# Substitutions in a minibinder against a NIPSNAP protein

The target was a NIPSNAP domain-containing protein from Sphingomonadaceae, possibly represented by just one domain.

Target sequence: MIVEERNYSFAPADIGPFLAIYEKEGVHIAKRVLGNLLGYFRTEIGPDLNEIVHLWGFEDLNDRAVRRQALWADPEWRAFAARCPSPVRQRNRLLMPTAWSPIR

Starting binder sequence: SYGKPVLEVKVKDLLLAAKLTDALKRAGVPFNAEIEPAPESAGKIGGPEVWIFRIYAPLADLIRVLDENVTPEQKAAILKTLRRKAQ

Here is the predicted structure of the unmutated complex.
Amino acid sequence: MIVEERNYSFAPADIGPFLAIYEKEGVHIAKRVLGNLLGYFRTEIGPDLNEIVHLWGFEDLNDRAVRRQALWADPEWRAFAARCPSPVRQRNRLLMPTAWSPIR
Amino acid sequence: SYGKPVLEVKVKDLLLAAKLTDALKRAGVPFNAEIEPAPESAGKIGGPEVWIFRIYAPLADLIRVLDENVTPEQKAAILKTLRRKAQ
């Protein structure tokens, strides 16, 4: 399994509305299409309080490519995304679990 | 920053990026690599669909790894990108 870490930074006024619409509409679409949500976090204390961090598991990079393309093309997702506040910055990491990781 | 990347390309998925970084690791080449959203994909939730992929490594080592790990067509496209940046 590979893990994708995604970091979205928002303007201060946008993070609340984003999380509200994601909870109401986005999360069930993302879970259906991507298949393996490992965690979804909002910064409580840190250098950027308006950053979210979320983790998704995939079998491999081909599985990720197929599922991400399916998400991007999904009509429900496209309608949802059109109503979302946009992050001001996004950063990603692709991670390999170590043998002792409980997520592996 | 690691200085100027020897390779900077747009990719729709990360399969080519994974092939090249894995090949550099197997060859024992010291390198760094990074990904970021391409400008046309930035700010899109669930995206980006298109990435900027960068490699920071000795050019000769990258070229050797390309010969072993990509199709001639992929290699030609990558080398064309490198030539454009040298101008």

All structures and binding changes described here were computed by modelling, and none was measured.

## G47R/E49F

In the starting binder, the loop residue G47 made backbone hydrogen bonds with the target's R6 and Q90, while E49, on the third strand, rested against the target's W72. Binding was predicted to be reduced after G47R/E49F, and the starting design remained the current lead.

The mutant could not be placed reliably on the target. Arginine may have crowded the loop or repelled the target's R6, although the loss of the acid at position 49 could also have been responsible.

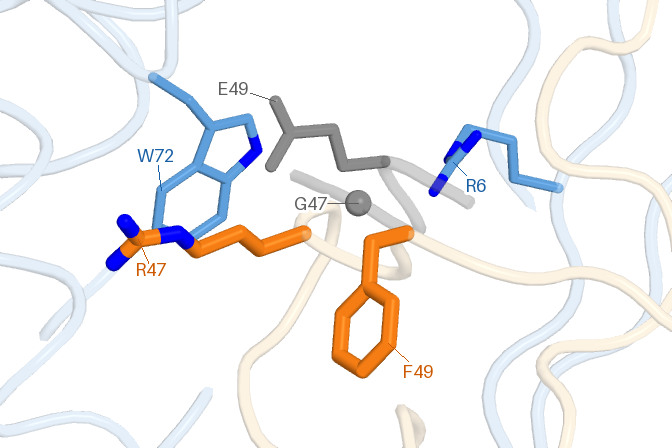
G47R/E49F near the target's R6 and W72, with old side chains in gray, new ones in orange and target residues in blue. Throughout, dashed lines are the polar contacts of just the one model drawn; the description keeps to bonds found in a majority of the models.

## L14A/K44M

L14, in the binder's first helix, lay against the target's L94, and the loop residue K44 only grazed the target's Q90. Once L14A/K44M was introduced, the design became a weaker binder in the model, and the pair was dropped.

No dependable complex emerged. Alanine shortened a nonpolar side chain and methionine removed a positive charge, but their effects could not be separated.

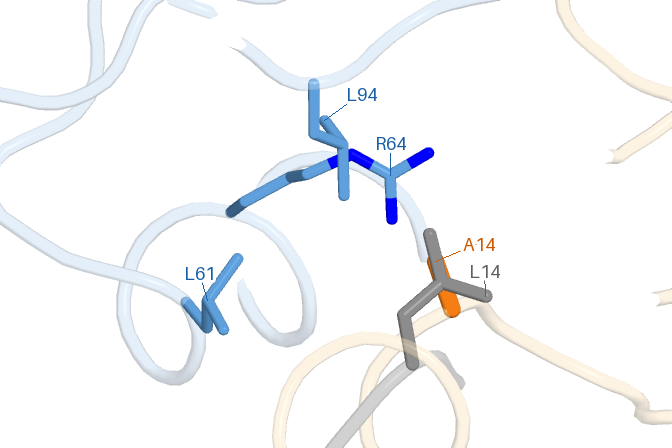
L14A with the target's L61, R64 and L94.

## L14N/I78V

This mutant combined another replacement for L14, the partner of the target's L94, with a trimming of I78, a third-helix residue without lasting target contact. The predicted result was a loss relative to the current lead, which was retained.

The binding geometry was unresolved. A polar amide may have suited the leucine contact poorly in this background, or valine may have loosened the binder's own packing.

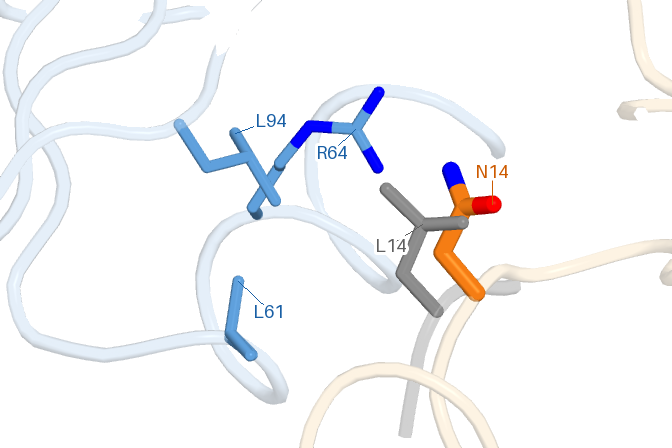
L14N beside the target's L61, R64 and L94.

## L14D/G46Y

Here the binder's L14, next to the target's L94, was exchanged along with G46, whose backbone hydrogen-bonded to the target's Y8 and R68. The computed verdict on binding was unfavorable, and neither substitution was kept.

The model found no convincing arrangement. Glycine permits close approaches and backbone angles that tyrosine disfavors, so the loop may have been distorted. Placing a charge beside a target leucine was another possible cost.

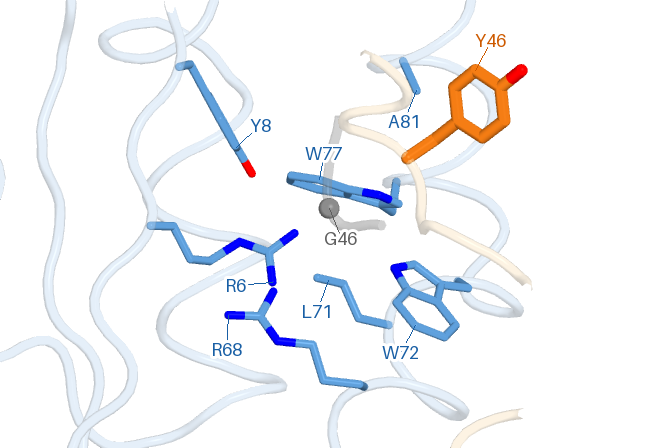
G46Y among target residues including R6, Y8, R68, W72 and W77.

## G43V/G47W

Both of these binder glycines formed backbone hydrogen bonds, G43 with the target's S86 and G47 with its R6 and Q90. In the G43V/G47W mutant, predicted recognition of the target was poorer, so the current lead stood.

Its position on the target was uncertain. A branched side chain and a large indole plausibly left the loop too stiff or bulky to bring its backbone up to these partners.

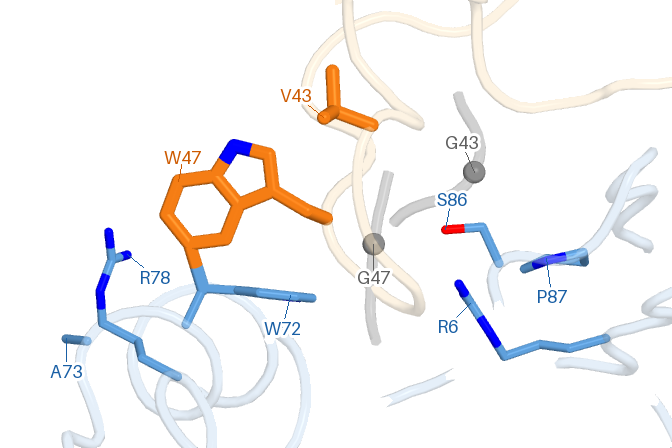
G43V/G47W with target residues including R6, W72, S86 and P87.

## L14F/I45A

While the binder's L14 touched only the target's L94, its loop residue I45 nestled among the target's Y8, F18, W77, C84 and P87 and made a backbone hydrogen bond with W77. Modelled binding fell after L14F/I45A, and the mutant was set aside.

No trustworthy pose was obtained. Alanine would leave much of that hydrophobic pocket empty, a likely penalty, though the larger residue at position 14 may have contributed.

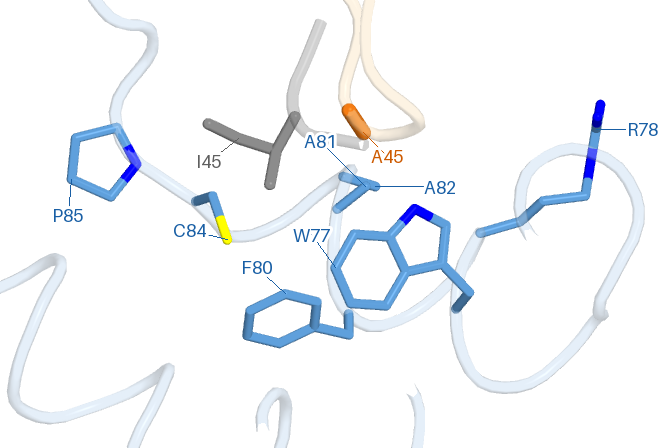
I45A, laid onto the earlier design's pose, near target residues including W77, F80, A81 and C84.

## P48R/L59I

The binder's P48, at the end of the loop, brushed the target's R6 and Q90, whereas L59, in the second helix, had no regular target partner. With P48R/L59I, the design was expected to bind more weakly, and the current lead was unchanged.

The complex was poorly defined. Such sparse original contacts explained little, but proline may have held the loop in shape, and arginine would have added positive charge near the target's R6.

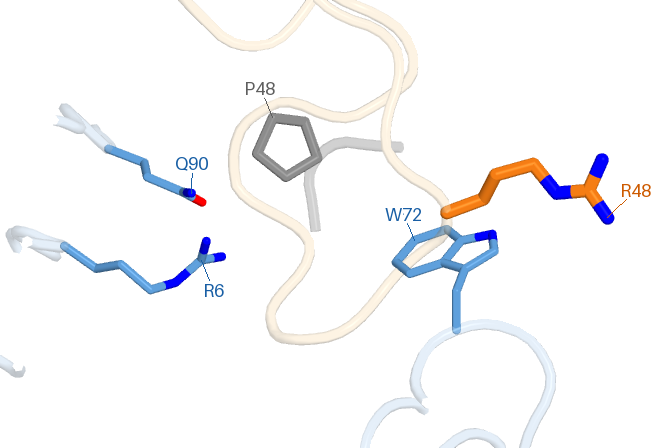
P48R, laid onto the earlier design's pose, with the target's R6, W72 and Q90.

## I45V/E49L

The binder's I45 occupied the pocket lined by the target's Y8, F18 and W77, and E49 leaned on the target's W72. For I45V/E49L, the prediction was a loss of binding against the current lead, and the pair went no further.

No reliable contacts could be assigned. Valine, one carbon smaller, may have underfilled the pocket, while leucine removed a carboxylate from a surface bearing several target arginines.

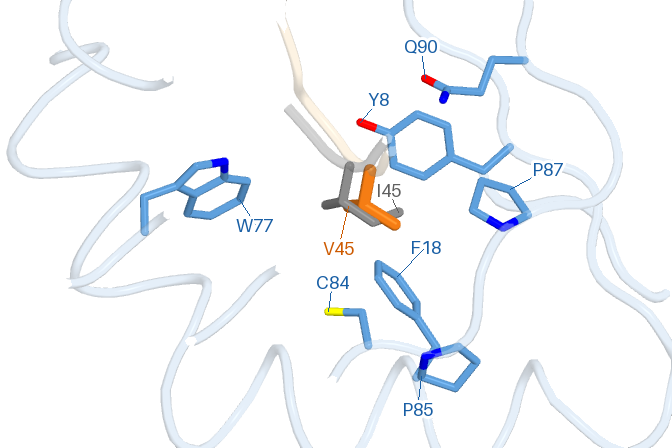
I45V with target residues including Y8, F18, W77 and P87.

## L15T/I45M

L15, in the binder's first helix, met the target's L61 and N62, and I45 sat in the aromatic pocket. The modelled verdict on L15T/I45M was unfavorable, leaving the starting design as the current lead.

The mutant did not settle into a credible complex. Methionine is hydrophobic but lacks isoleucine's branched shape, and threonine offers less nonpolar surface than leucine. Either difference could have mattered.

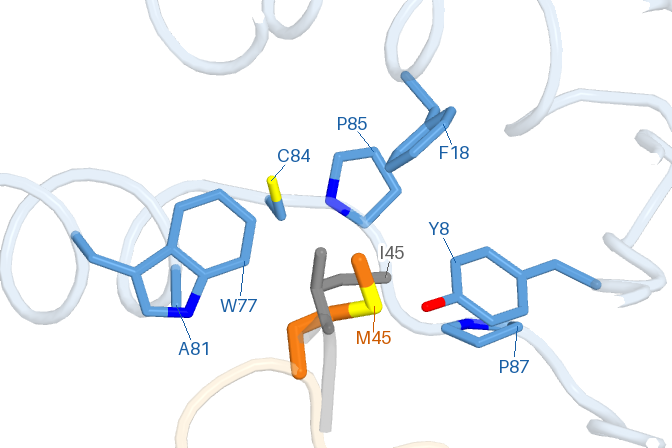
I45M with target residues including Y8, F18, W77 and C84.

## T21V/S41N

Neither T21, in the binder's first helix, nor S41, in its loop, touched the target consistently. In the T21V/S41N mutant, predicted recognition was better, and it became the current lead.

V21 still had no steady partner, but the binder's N41, A42 and K44 all gained backbone hydrogen bonds with the target's Q90, and I45 added a contact with the target's A81. Meanwhile G46 lost its bond to the target's Y8, and G47 its bonds to R6 and Q90. The loop had apparently reseated around Q90, though neither substitution could be credited alone.

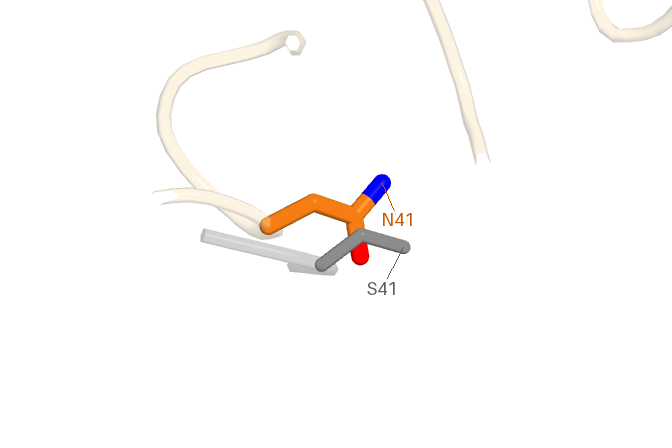
S41N, with no target residue close enough to be drawn.

## L14N/L15F

In the current lead, the binder's L14 still adjoined the target's L94, and L15 its L61 and N62. Binding was predicted to be greatly reduced after L14N/L15F, and the pair was not adopted.

The model gave no secure placement. Changing two neighboring leucines at once may have unsettled the helix's seating in this sequence background, but there were no contacts to confirm it.

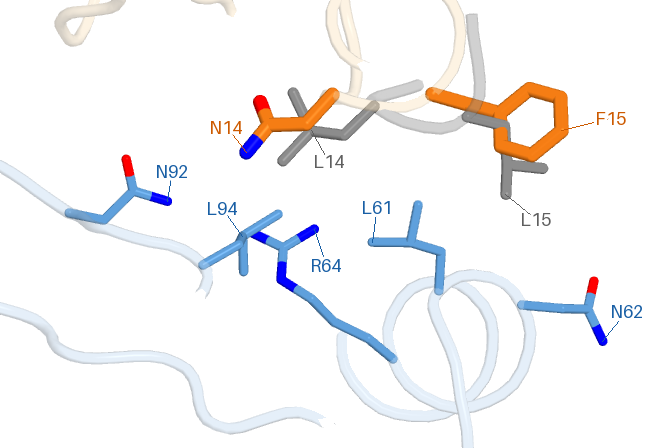
L14N/L15F near the target's L61, N62, R64, N92 and L94.

## V6L/L15F

V6, on the binder's first strand, had no persistent target contact, while L15 lay against the target's L61 and N62. Once V6L/L15F was introduced, the design was predicted to bind about as tightly as the current lead, which kept its place.

L6 stayed out of the interface. F15 preserved both contacts and reached the target's A65, and the binder's I35 met the target's N92. The ring evidently could be accommodated, but the extra contacts brought no clear benefit.

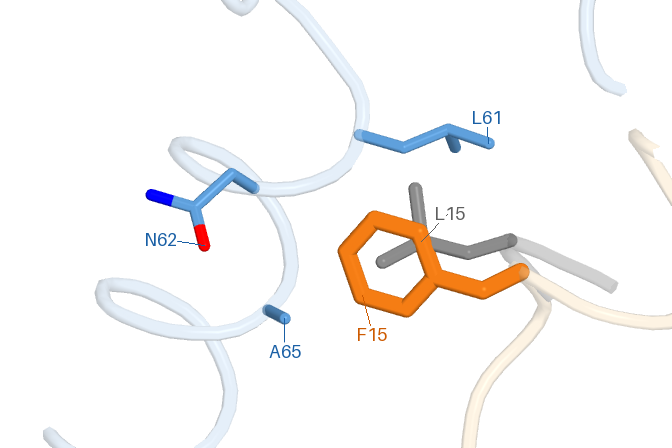
L15F with the target's L61, N62 and A65.

## K44F/G47Y

In the reseated loop, the binder's K44 lay along the target's W72 and made a backbone hydrogen bond with Q90, while G47 only skimmed W72. The computed result for K44F/G47Y was a loss relative to the current lead, and it was discarded.

No well-defined complex formed. Aromatic rings can stack against tryptophan, but two new ones may have overcrowded this loop. Tyrosine was also another bulky replacement for G47, like the earlier arginine and tryptophan.

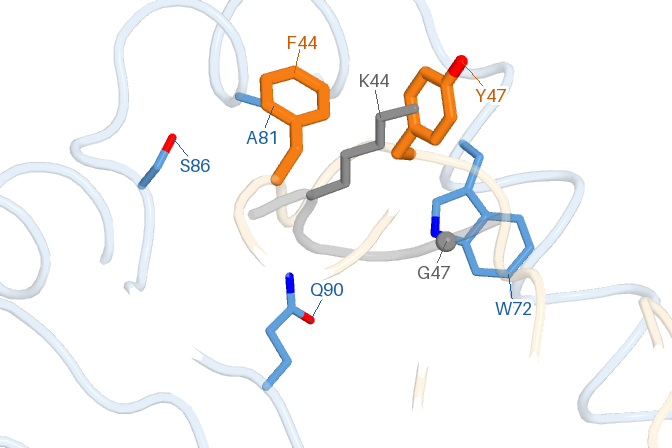
K44F/G47Y near the target's W72, A81, S86 and Q90.

## I45L/E49D

The binder's I45 now contacted the target's Y8, F18, W77, A81, C84 and P87. E49 formed salt bridges with the target's R6 and R64, despite lying near the like-charged E4. The predicted verdict on I45L/E49D was strongly unfavorable, and the current lead held.

Conservative as both substitutions were, the pose became unreliable. Leucine branches at a different carbon, and aspartate has a shorter reach, suggesting that pocket shape, salt-bridge distance or both were tightly constrained.

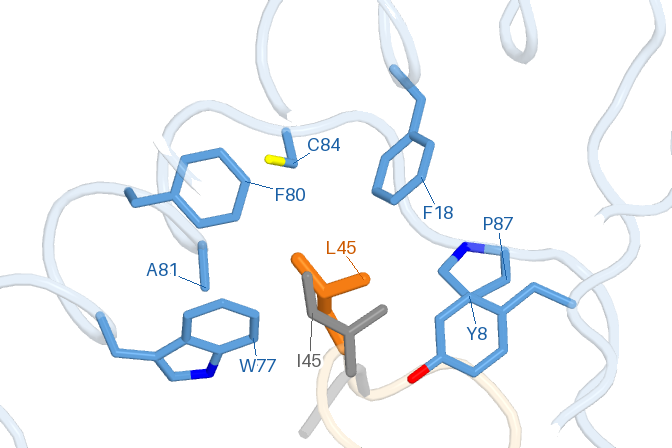
I45L among target residues including Y8, F18, W77, F80 and P87.

## P37H/G43Y

P37, on the binder's second strand, pressed against the target's Q90, and G43 lightly touched its S86, P87 and Q90. In the P37H/G43Y mutant, modelled recognition was poorer, and both substitutions were rejected.

The docking remained ambiguous. Two compact residues had given way to aromatic ones, which may have obstructed the loop's approach to Q90.

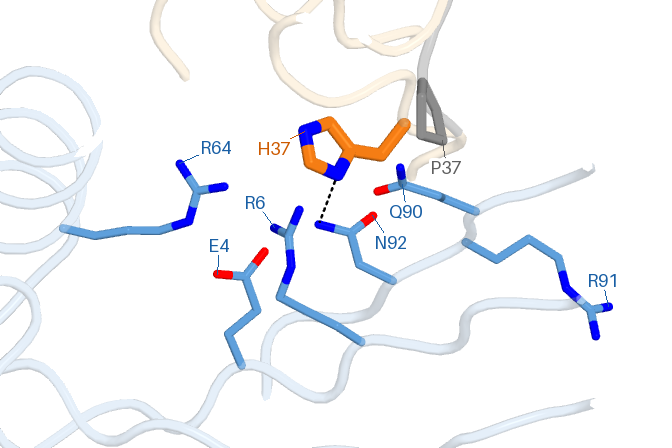
P37H near target residues including E4, R6, R64, Q90 and N92.

## K12E/L15F

K12, in the loop before the binder's first helix, had no stable target partner, and L15 contacted the target's L61 and N62. Predicted binding improved after K12E/L15F, making this mutant the current lead.

E12 made no steady contact, and F15 kept the leucine's partners. The binder's I35 gained the target's N92, and E49 no longer sat close to the target's E4. Relief of that repulsion may have helped. Since L15F had been neutral alongside V6L, the charge reversal may have contributed indirectly, but it was never tested alone.

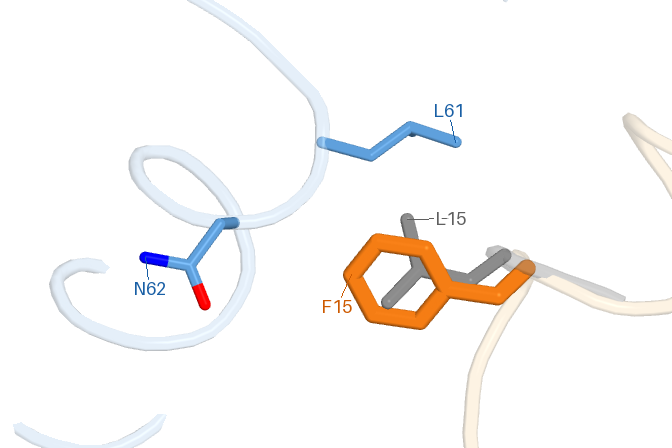
L15F against the target's L61 and N62.

## V6L/L14N

The binder's V6 still lacked a steady target contact, and L14 still rested on the target's L94. Once V6L/L14N was introduced, the design became a much tighter binder in the model, and it took over as the current lead.

L6 remained away from the target, but N14 now lay against the target's A65. F15 left L61 and N62 for the target's A65, V66 and Q69, and the binder's A42 lost its hydrogen bond to Q90. The first helix had apparently shifted along the target's helix, giving the phenyl ring a new seat. L14N/L15F had fared very poorly without V6L and K12E, so the benefit seemed to depend on the combination.

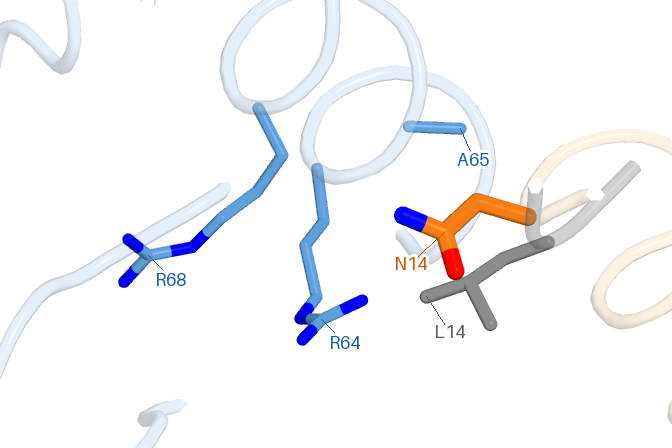
L14N, with the old binder laid onto the new pose, near the target's R64, A65 and R68.

## The resulting design

The best design overall carried V6L/K12E/L14N/L15F/T21V/S41N. It had a confidently modelled interface and was predicted to bind far better than the starting design.

Final binder sequence: SYGKPLLEVKVEDNFLAAKLVDALKRAGVPFNAEIEPAPENAGKIGGPEVWIFRIYAPLADLIRVLDENVTPEQKAAILKTLRRKAQ

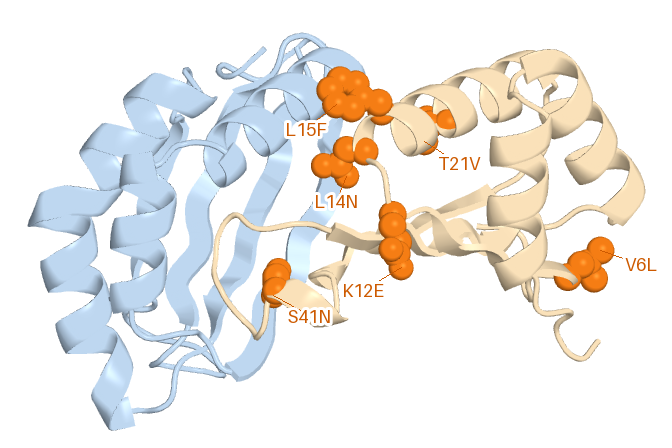
The whole final complex, with the target in pale blue, the binder in pale orange and side chains that differ from the start as orange spheres.

## What the predictions favored

The predictions favored isoleucine at binder position 45, seated among the target's Y8, F18, W77 and P87, and glutamate at 49, bridging the target's R6 and R64. Around them, the binder's P37 touched the target's Q90, G43 and K44 made backbone hydrogen bonds with it, and K44 and P48 flanked the target's W72.

A second, largely nonpolar surface completed the interface. The binder's A18, V21 and W51 covered the target's L61, while I35 and W51 met its L94. Phenylalanine at 15 suited the target's A65, V66 and Q69, with asparagine at 14 favored only when L6 and E12 were also present.

The changes to avoid were larger side chains at the binder's G43, G46 and G47, replacement of P37, K44 or P48, and even close substitutes for I45 or E49. Because all were tested in pairs, these cautions rested on inference. Overall, the predictions favored a flexible, uncrowded loop around an intact isoleucine anchor, with room for adjustment in and near the first helix.